Target: CREG-like beta-barrel domain-containing protein from Rhodopirellula (possibly one domain of it): MSTSEPSTADIVSGLMNQCTVGSLATQMADSDASPRPYVSLVTVARVGETSMAMLLSGLAKHTQNLAKCPAVSLLLCEETSPDSDPMAAPRATLMGQIVRLPHEDDMNVRDAFLQKHPNSRMVAGFGDFFFHVMHIEECHVIAGFGRIETLSSSCLRV

Starting binder, a minibinder: SKRQRVSRKLAKALQHSKSPKAREAAQGGLYALGMIDNPLTDDQLRGLVRKAFDMQLPPGAAERALAVILGDDDDADDAEEFFRNFR

Co-folded model of the target and the binder:
């Protein structure tokens, strides 16, 4: 592996560290009808090597969805400039399982999330908002034109 | 919608109040509403906004601000004028 270019794992780690928002895909929880995907914007923070934290309201649709089906995906995109081709920018789809943390067990995730998102401090104190942790199982990364790879989450560990 | 009216009044509080605590409450209310991607009942909407103001302001000041923000009158000029003078 050349040290002159970042690996695809380094690109995913970079996205996890830098992105403040992501697109969360959940399965709609509204019926026994055909499954329907739902995509929503969430604020994100990396916790540990292979997990992403989110602060979610118990009233939100994506929170109701993931409570019934915890298999989720999270798209992380690098922000593009007017001078760049947006389809050349790195992005990664993270796939895994999400869990809600009880308030009494959220201290480490809370601290990491609020360091990245200090404007969430008030809302994090509302009793109907909960920290959630997505445990990543697999990443599909597009690191720019022609560089496409699917990685196990083990590739994100130091 | 009531959510739109309340959000506009919160934005006026954030933009015009000279009270840092009122601005923090307004910002917190707007942030909480932005994190919920589906319709809210009136009770849910009022509860989120009340929580934000009760955390930052004493009860008398919070009740005065909330009466403007949660009132059924959709006159944004009244909210702007109120918060320009709200300390």
């Amino acid at each position: 592996m050349s040290t002159s270019e970042p690996s695809t794992a380094d690109i995913v780690s970079g996205l996890m560290n830098q992105c403040t928002v992501g697109s969360l895909a959940t399965q709609m929880a509204d019926s026994d009808a055909s499954p329907r995907p739902y995509v929503s914007l969430v604020t994100v923070a990396r916790v540990g090597e292979t997990s992403m934290a989110m602060l979610l309201s118990g009233l939100a649709k994506h929170t109701q969805n993931l409570a019934k089906c915890p298999a989720v995906s999270l798209l992380l995109c690098e922000e593009t400039s007017p001078d760049s081709d947006p389809m050349a920018a790195p992005r990664a789809t993270l796939m895994g399982q999400i869990v809600r943390l009880p308030h009494e067990d959220d201290m480490n995730v809370r601290d990491a999330f609020l360091q990245k998102h200090p404007n969430s401090r008030m809302v994090a104190g509302f009793g109907d908002f909960f920290f959630h942790v997505m445990h990543i199982e697999e990443c599909h990364v597009i690191a720019g034109f022609g560089r496409i790879e699917t990685l196990s989450s083990s590739c994100l560990r130091v | 919608s009531k959510r739109q009216r309340v959000s506009r009044k919160l934005a006026k509080a954030l933009q015009h109040s000279k009270s840092p605590k009122a601005r923090e409450a307004a910002q917190g209310g707007l942030y909480a509403l932005g994190m919920i991607d589906n319709p809210l009942t009136d009770d849910q909407l009022r509860g989120l906004v009340r929580k934000a103001f009760d955390m930052q302001l004493p009860p008398g000041a919070a009740e005065r601000a909330l009466a403007v923000i949660l009132g059924d009158d959709d006159d944004a000029d009244d909210a702007e004028e109120f918060f320009r003078n709200f300390r």

Every structure and every verdict on binding below was inferred by computation; none was measured in a laboratory.

## Mutant 1: G28F

With G28F, the binder appeared, by prediction, to bind the target less tightly than the starting design. Residue 28 lies on the binder's helix 2, where Gly28 only grazed the target's Met122 and Val123. Phe28 packed against Met122, but elsewhere the binder's Leu48 lost its contact with the target's Phe126, while its Asp37 gained packing on His62. The added contact did not pay off, perhaps because so large a side chain fits poorly here. The starting design remained the working design.

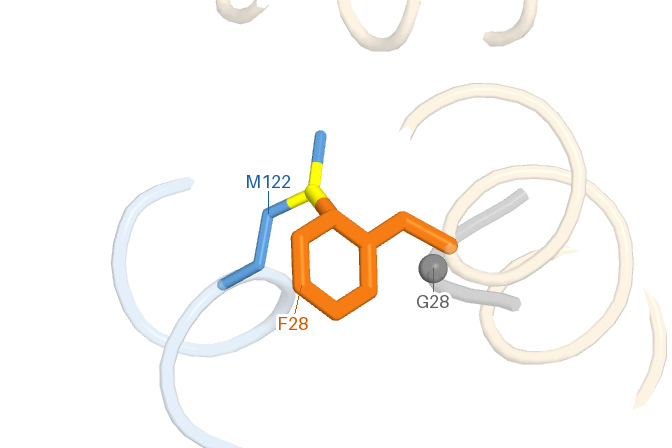
G28F on the binder, with the old side chain in gray, the new one in orange and the target's Met122 in blue. The close-ups each come from a single predicted structure, whose polar contacts are dashed; the discussion ignores those that don't recur across predictions.

## Mutant 2: Y31L

Variant Y31L was annotated as affinity-enhancing in the predictions. On helix 2, the binder's Tyr31 had hydrogen-bonded to the target's Ser120 and packed on Ser120 and Val123. Leu31 gave up the hydrogen bond but kept both packing contacts, and the binder's Ile36 now also reached Phe129. A likely reason is that a purely greasy side chain suits the surface around Val123 better than one carrying a polar hydroxyl. Y31L was carried forward into the working design.

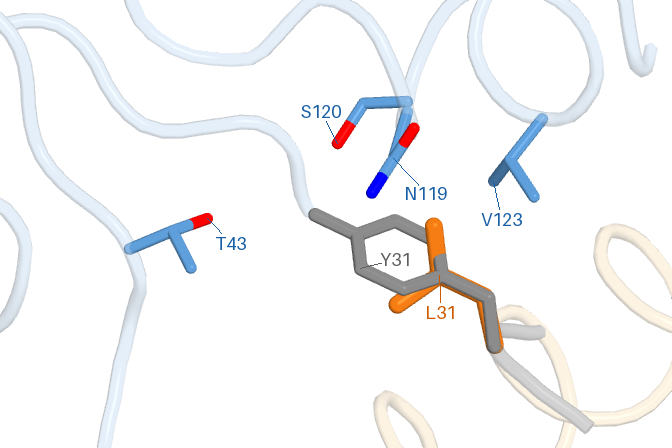
Y31L on the binder, with the target's Thr43, Asn119, Ser120 and Val123.

## Mutant 3: A52R

Carrying A52R, the binder was probably a much weaker one than the working design, according to the predictions. Ala52, on helix 3, had made only slight contact with the target's Met122 and Phe126. With Arg52 the modelling settled on no reliable arrangement of the two proteins, so there were no new contacts to compare. One plausible reading is that a long, charged side chain was poorly accommodated beside these two hydrophobic residues. The mutation was dropped.

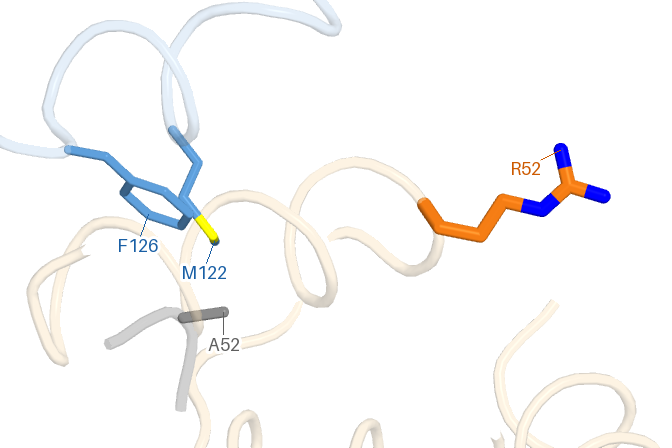
A52R laid onto the earlier design's pose, near the target's Met122 and Phe126.

## Mutant 4: G28A

Introducing G28A into the binder was predicted to increase its affinity for the target. This was a second mutation at position 28 on helix 2, now tried alongside Leu31. Gly28 had barely met the target's Met122 and Val123; Ala28 packed on Met122. Phe28 had touched the same methionine and fared worse, so contact alone does not separate the two. Size may: a single methyl group adds a little hydrophobic surface without much bulk. G28A joined Y31L in the working design.

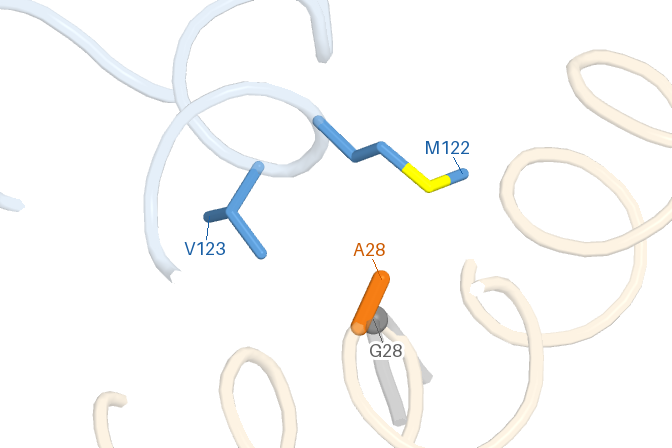
G28A on the binder, with the target's Met122 and Val123.

## Mutant 5: M35Q

With M35Q, the binder appeared to bind the target far less tightly in the predictions. Met35, on helix 2, had packed on the target's Leu55 and Phe129; Gln35 kept only Phe129. The disturbance spread. The binder's Leu31 exchanged its packing on Ser120 and Val123 for Asn119, and Asp37 lost its hydrogen bond to the backbone of His62. The simplest inference is that a polar amide is a poor substitute for a greasy side chain between Leu55 and Phe129. Met35 stayed.

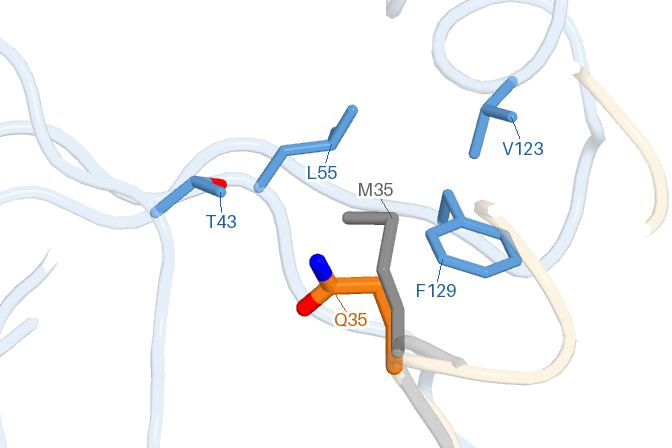
M35Q on the binder, with the target's Thr43, Leu55, Val123 and Phe129.

## Mutant 6: I36M

Variant I36M was annotated as strongly affinity-lowering by the predictions. Ile36 sits in the loop after helix 2 and packed on the target's Ser57, Leu59 and Phe129. Met36 packed on the same three residues, so its own contacts do not explain the result. Nearby, the binder gained polar contacts: Asp37's backbone with Tyr38, Asn38 with the backbone of Lys61, and a salt bridge from Lys51 to Asp128. It lost Leu40's packing on Leu59 and Leu48's on Phe126. Those hydrophobic losses may have contributed. Ile36 was retained.

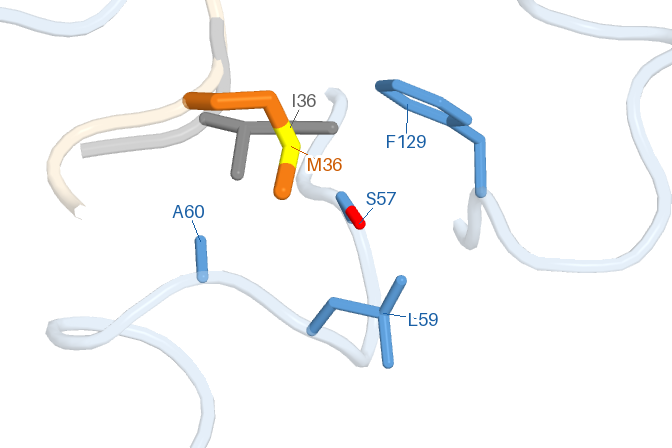
I36M on the binder, with the target's Ser57, Leu59, Ala60 and Phe129.

## Mutant 7: L31S

Carrying L31S, the binder was probably weaker than the working design, as modelled. This mutation returned to position 31 on helix 2, where Leu31 packed on the target's Ser120 and Val123. Ser31 only brushed Val123. Serine is small and polar, so the likely cost was the lost hydrophobic contact, which agrees with the gain predicted when leucine replaced tyrosine here. Leu31 was kept.

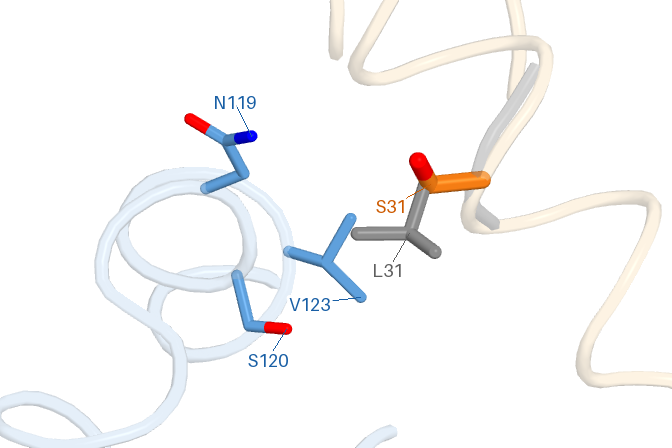
L31S on the binder, with the target's Asn119, Ser120 and Val123.

## Mutant 8: L40M

Introducing L40M into the binder was predicted to leave its affinity for the target about unchanged. Leu40 lies in the loop leading to helix 3 and packed on the target's Leu59. Met40 made only marginal contact with it. Both side chains are hydrophobic and of similar size, which may be why the swap was tolerated. With no predicted gain, the working design kept Leu40.

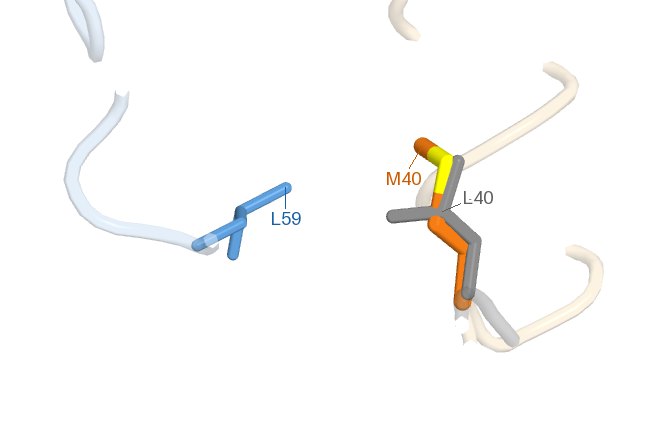
L40M on the binder, with the target's Leu59.

## Mutant 9: E24Q

With E24Q, the binder appeared to bind the target about as tightly as before, by prediction. Glu24, on helix 2, made only slight contact with the target's Met122, and Gln24 did the same. The mutation removed a negative charge but hardly altered the side chain's size. Since neither version did much at the interface, little change was to be expected. Glu24 stayed.

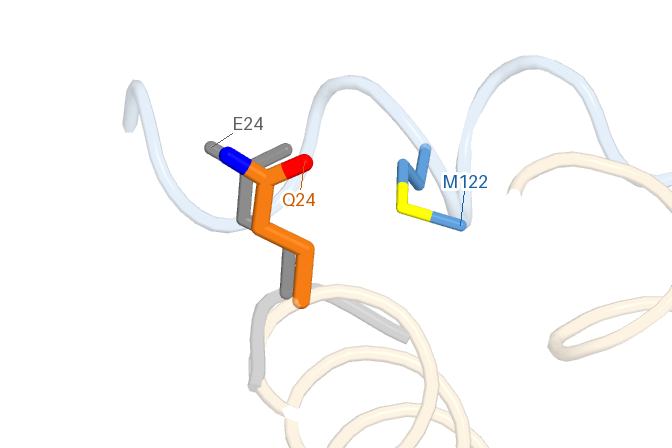
E24Q on the binder, with the target's Met122.

## Mutant 10: N38G

Variant N38G was annotated as affinity-lowering in the predictions. Asn38, in the loop between helices 2 and 3, hydrogen-bonded through its side chain to the backbone of the target's Leu59 and packed on Ala60 and Lys61. Gly38 has no side chain to do either, and kept only a faint contact with Lys61. The loss of those interactions is the probable cause. Asn38 was retained.

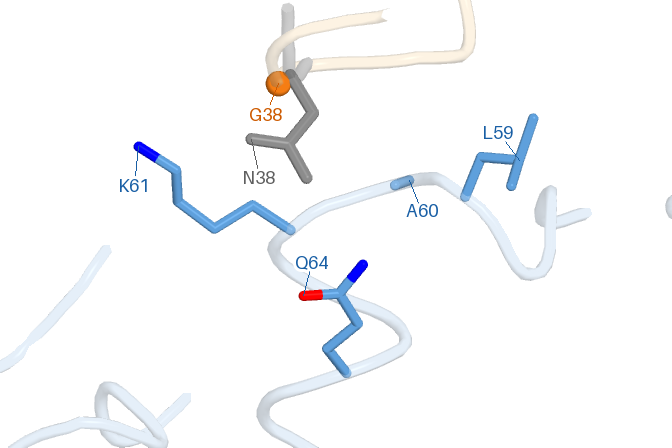
N38G on the binder, with the target's Leu59, Ala60, Lys61 and Gln64.

## Mutant 11: L40E

Carrying L40E, the binder was probably far weaker than the working design, the predictions indicated. Leu40 had packed on the target's Leu59; Glu40 held no lasting contact with the target. The binder's Ala32, on helix 2, also lost its packing on Val123, Phe126 and Phe129. Met40 had nearly lost Leu59 too, without a predicted penalty, so the missing contact is not a full explanation. The negative charge beside a hydrophobic leucine is a reasonable suspect. Leu40 stayed.

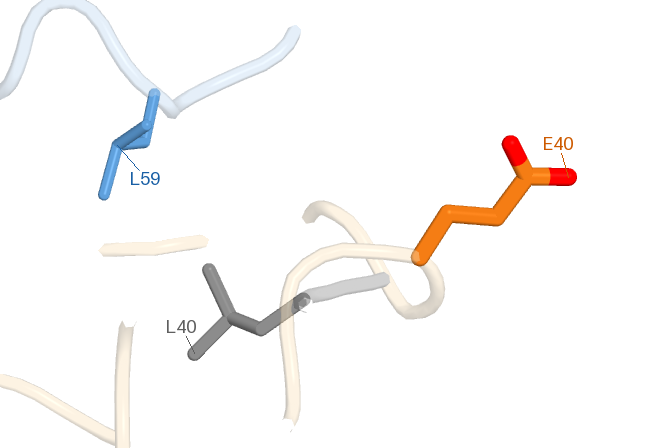
L40E on the binder, with the target's Leu59.

## Mutant 12: K51F

Introducing K51F into the binder was predicted to decrease its affinity for the target. Lys51, on helix 3, packed on the target's Phe126 in the working design. Phe51 packed on both Phe126 and Gly125, yet this broader contact came with a poorer prediction. The contacts do not say why; perhaps the bulky aromatic ring was awkward at this position. Lys51 was kept.

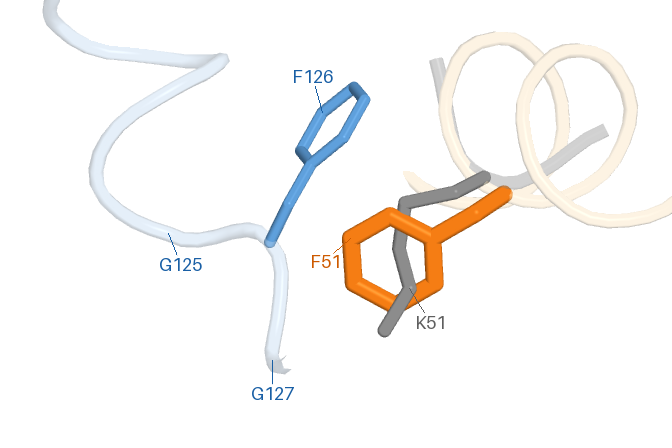
K51F on the binder, with the target's Gly125, Phe126 and Gly127.

## Mutant 13: I36E

With I36E, the binder appeared to bind the target far less tightly, by prediction. Ile36 had packed on the target's Ser57, Leu59 and Phe129. With Glu36 no dependable model of the complex emerged, so its contacts could not be read. A charged side chain is probably unwelcome next to Leu59 and Phe129. Ile36 remained in the working design.

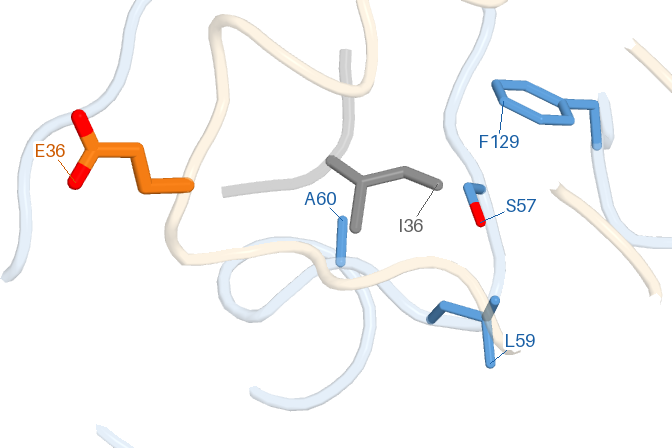
I36E laid onto the earlier design's pose, near the target's Ser57, Leu59, Ala60 and Phe129.

## Mutant 14: L40F

Variant L40F was annotated as strongly affinity-lowering by the predictions. Leu40's packing on the target's Leu59 disappeared, and Phe40 found no stable partner on the target. The binder's Gln44, on helix 3, lost its own packing on Leu59 as well. Phenylalanine is hydrophobic, so greasiness alone was not enough at this loop position; its larger, rigid ring may have been the difficulty. Leu40 stayed.

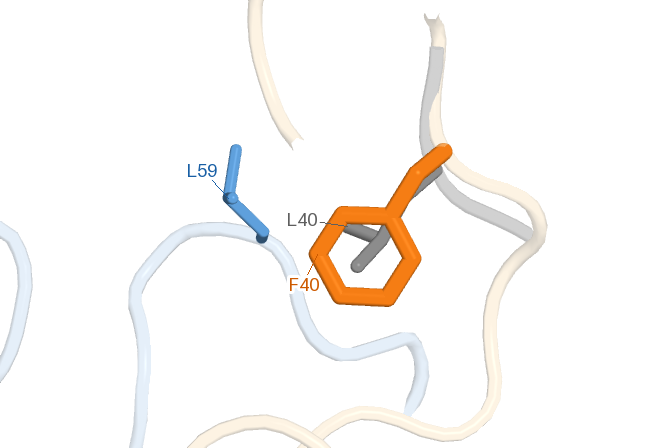
L40F on the binder, with the target's Leu59.

## Mutant 15: K51E

Carrying K51E, the binder was probably stronger than the working design, as predicted. Lys51 had packed on the target's Phe126. Glu51 kept that contact, and its side chain added a hydrogen bond to the backbone of Gly127. That extra polar contact, absent with both lysine and phenylalanine, is the likeliest source of the gain. K51E was carried forward.

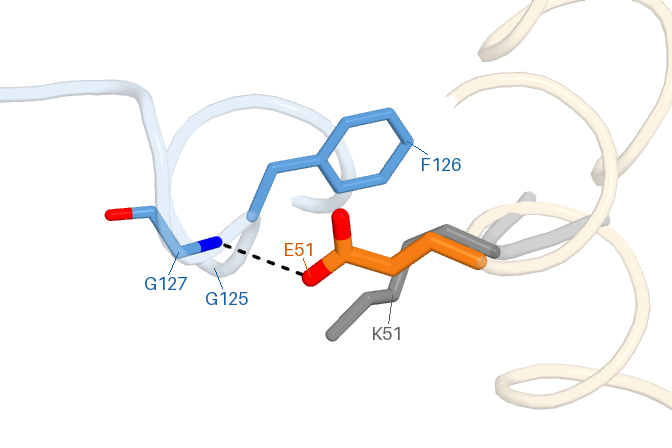
K51E on the binder, with the target's Gly125, Phe126 and Gly127.

## The best design

The overall best design carried Y31L, G28A and K51E, and was predicted to bind far better than the starting design: SKRQRVSRKLAKALQHSKSPKAREAAQAGLLALGMIDNPLTDDQLRGLVREAFDMQLPPGAAERALAVILGDDDDADDAEEFFRNFR

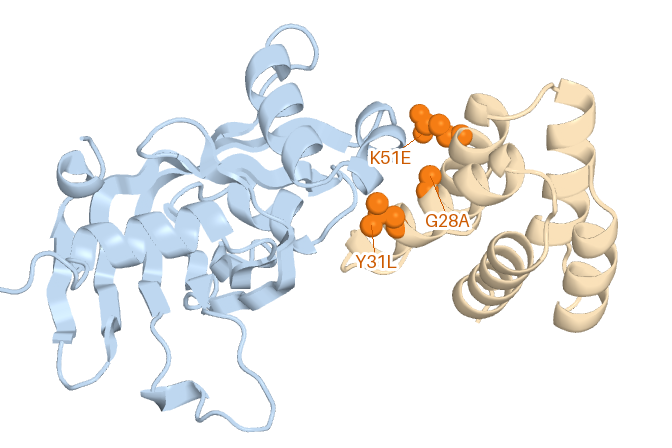
The whole final complex, with the target in pale blue, the binder in pale orange and the side chains that differ from the start as orange spheres.

## What this target wants from a binder

The predictions favored a hydrophobic face on helix 2 and the loop after it. At position 31, leucine against the target's Ser120 and Val123 did better than tyrosine or serine. Met35, against Leu55 and Phe129, should stay hydrophobic, judging by its one glutamine mutant. Ile36, over Ser57, Leu59 and Phe129, tolerated neither methionine nor glutamate. Leu40, facing Leu59, could become methionine, but not glutamate or phenylalanine.

Small side chains were favored where the helices run close to Met122. Alanine suited position 28 better than glycine, while phenylalanine did worse than glycine, though that test was made with Tyr31 still present. At position 52, arginine was strongly disfavored against alanine.

Polar groups helped where they had a definite partner. Asn38 is worth keeping for its hydrogen bond to the backbone of Leu59, and Glu51 for its bond to the backbone of Gly127 along with its packing on Phe126. Asp37, which hydrogen-bonded to Tyr38 and His62 in the final model, also looks important, but it was never mutated.

What to avoid, then, is charge or lost hydrophobic surface around Leu55, Leu59 and Phe129, and bulk at positions 28 and 52. A new contact is not a gain in itself: Phe28 and Phe51 each added one, and both were predicted to bind less well.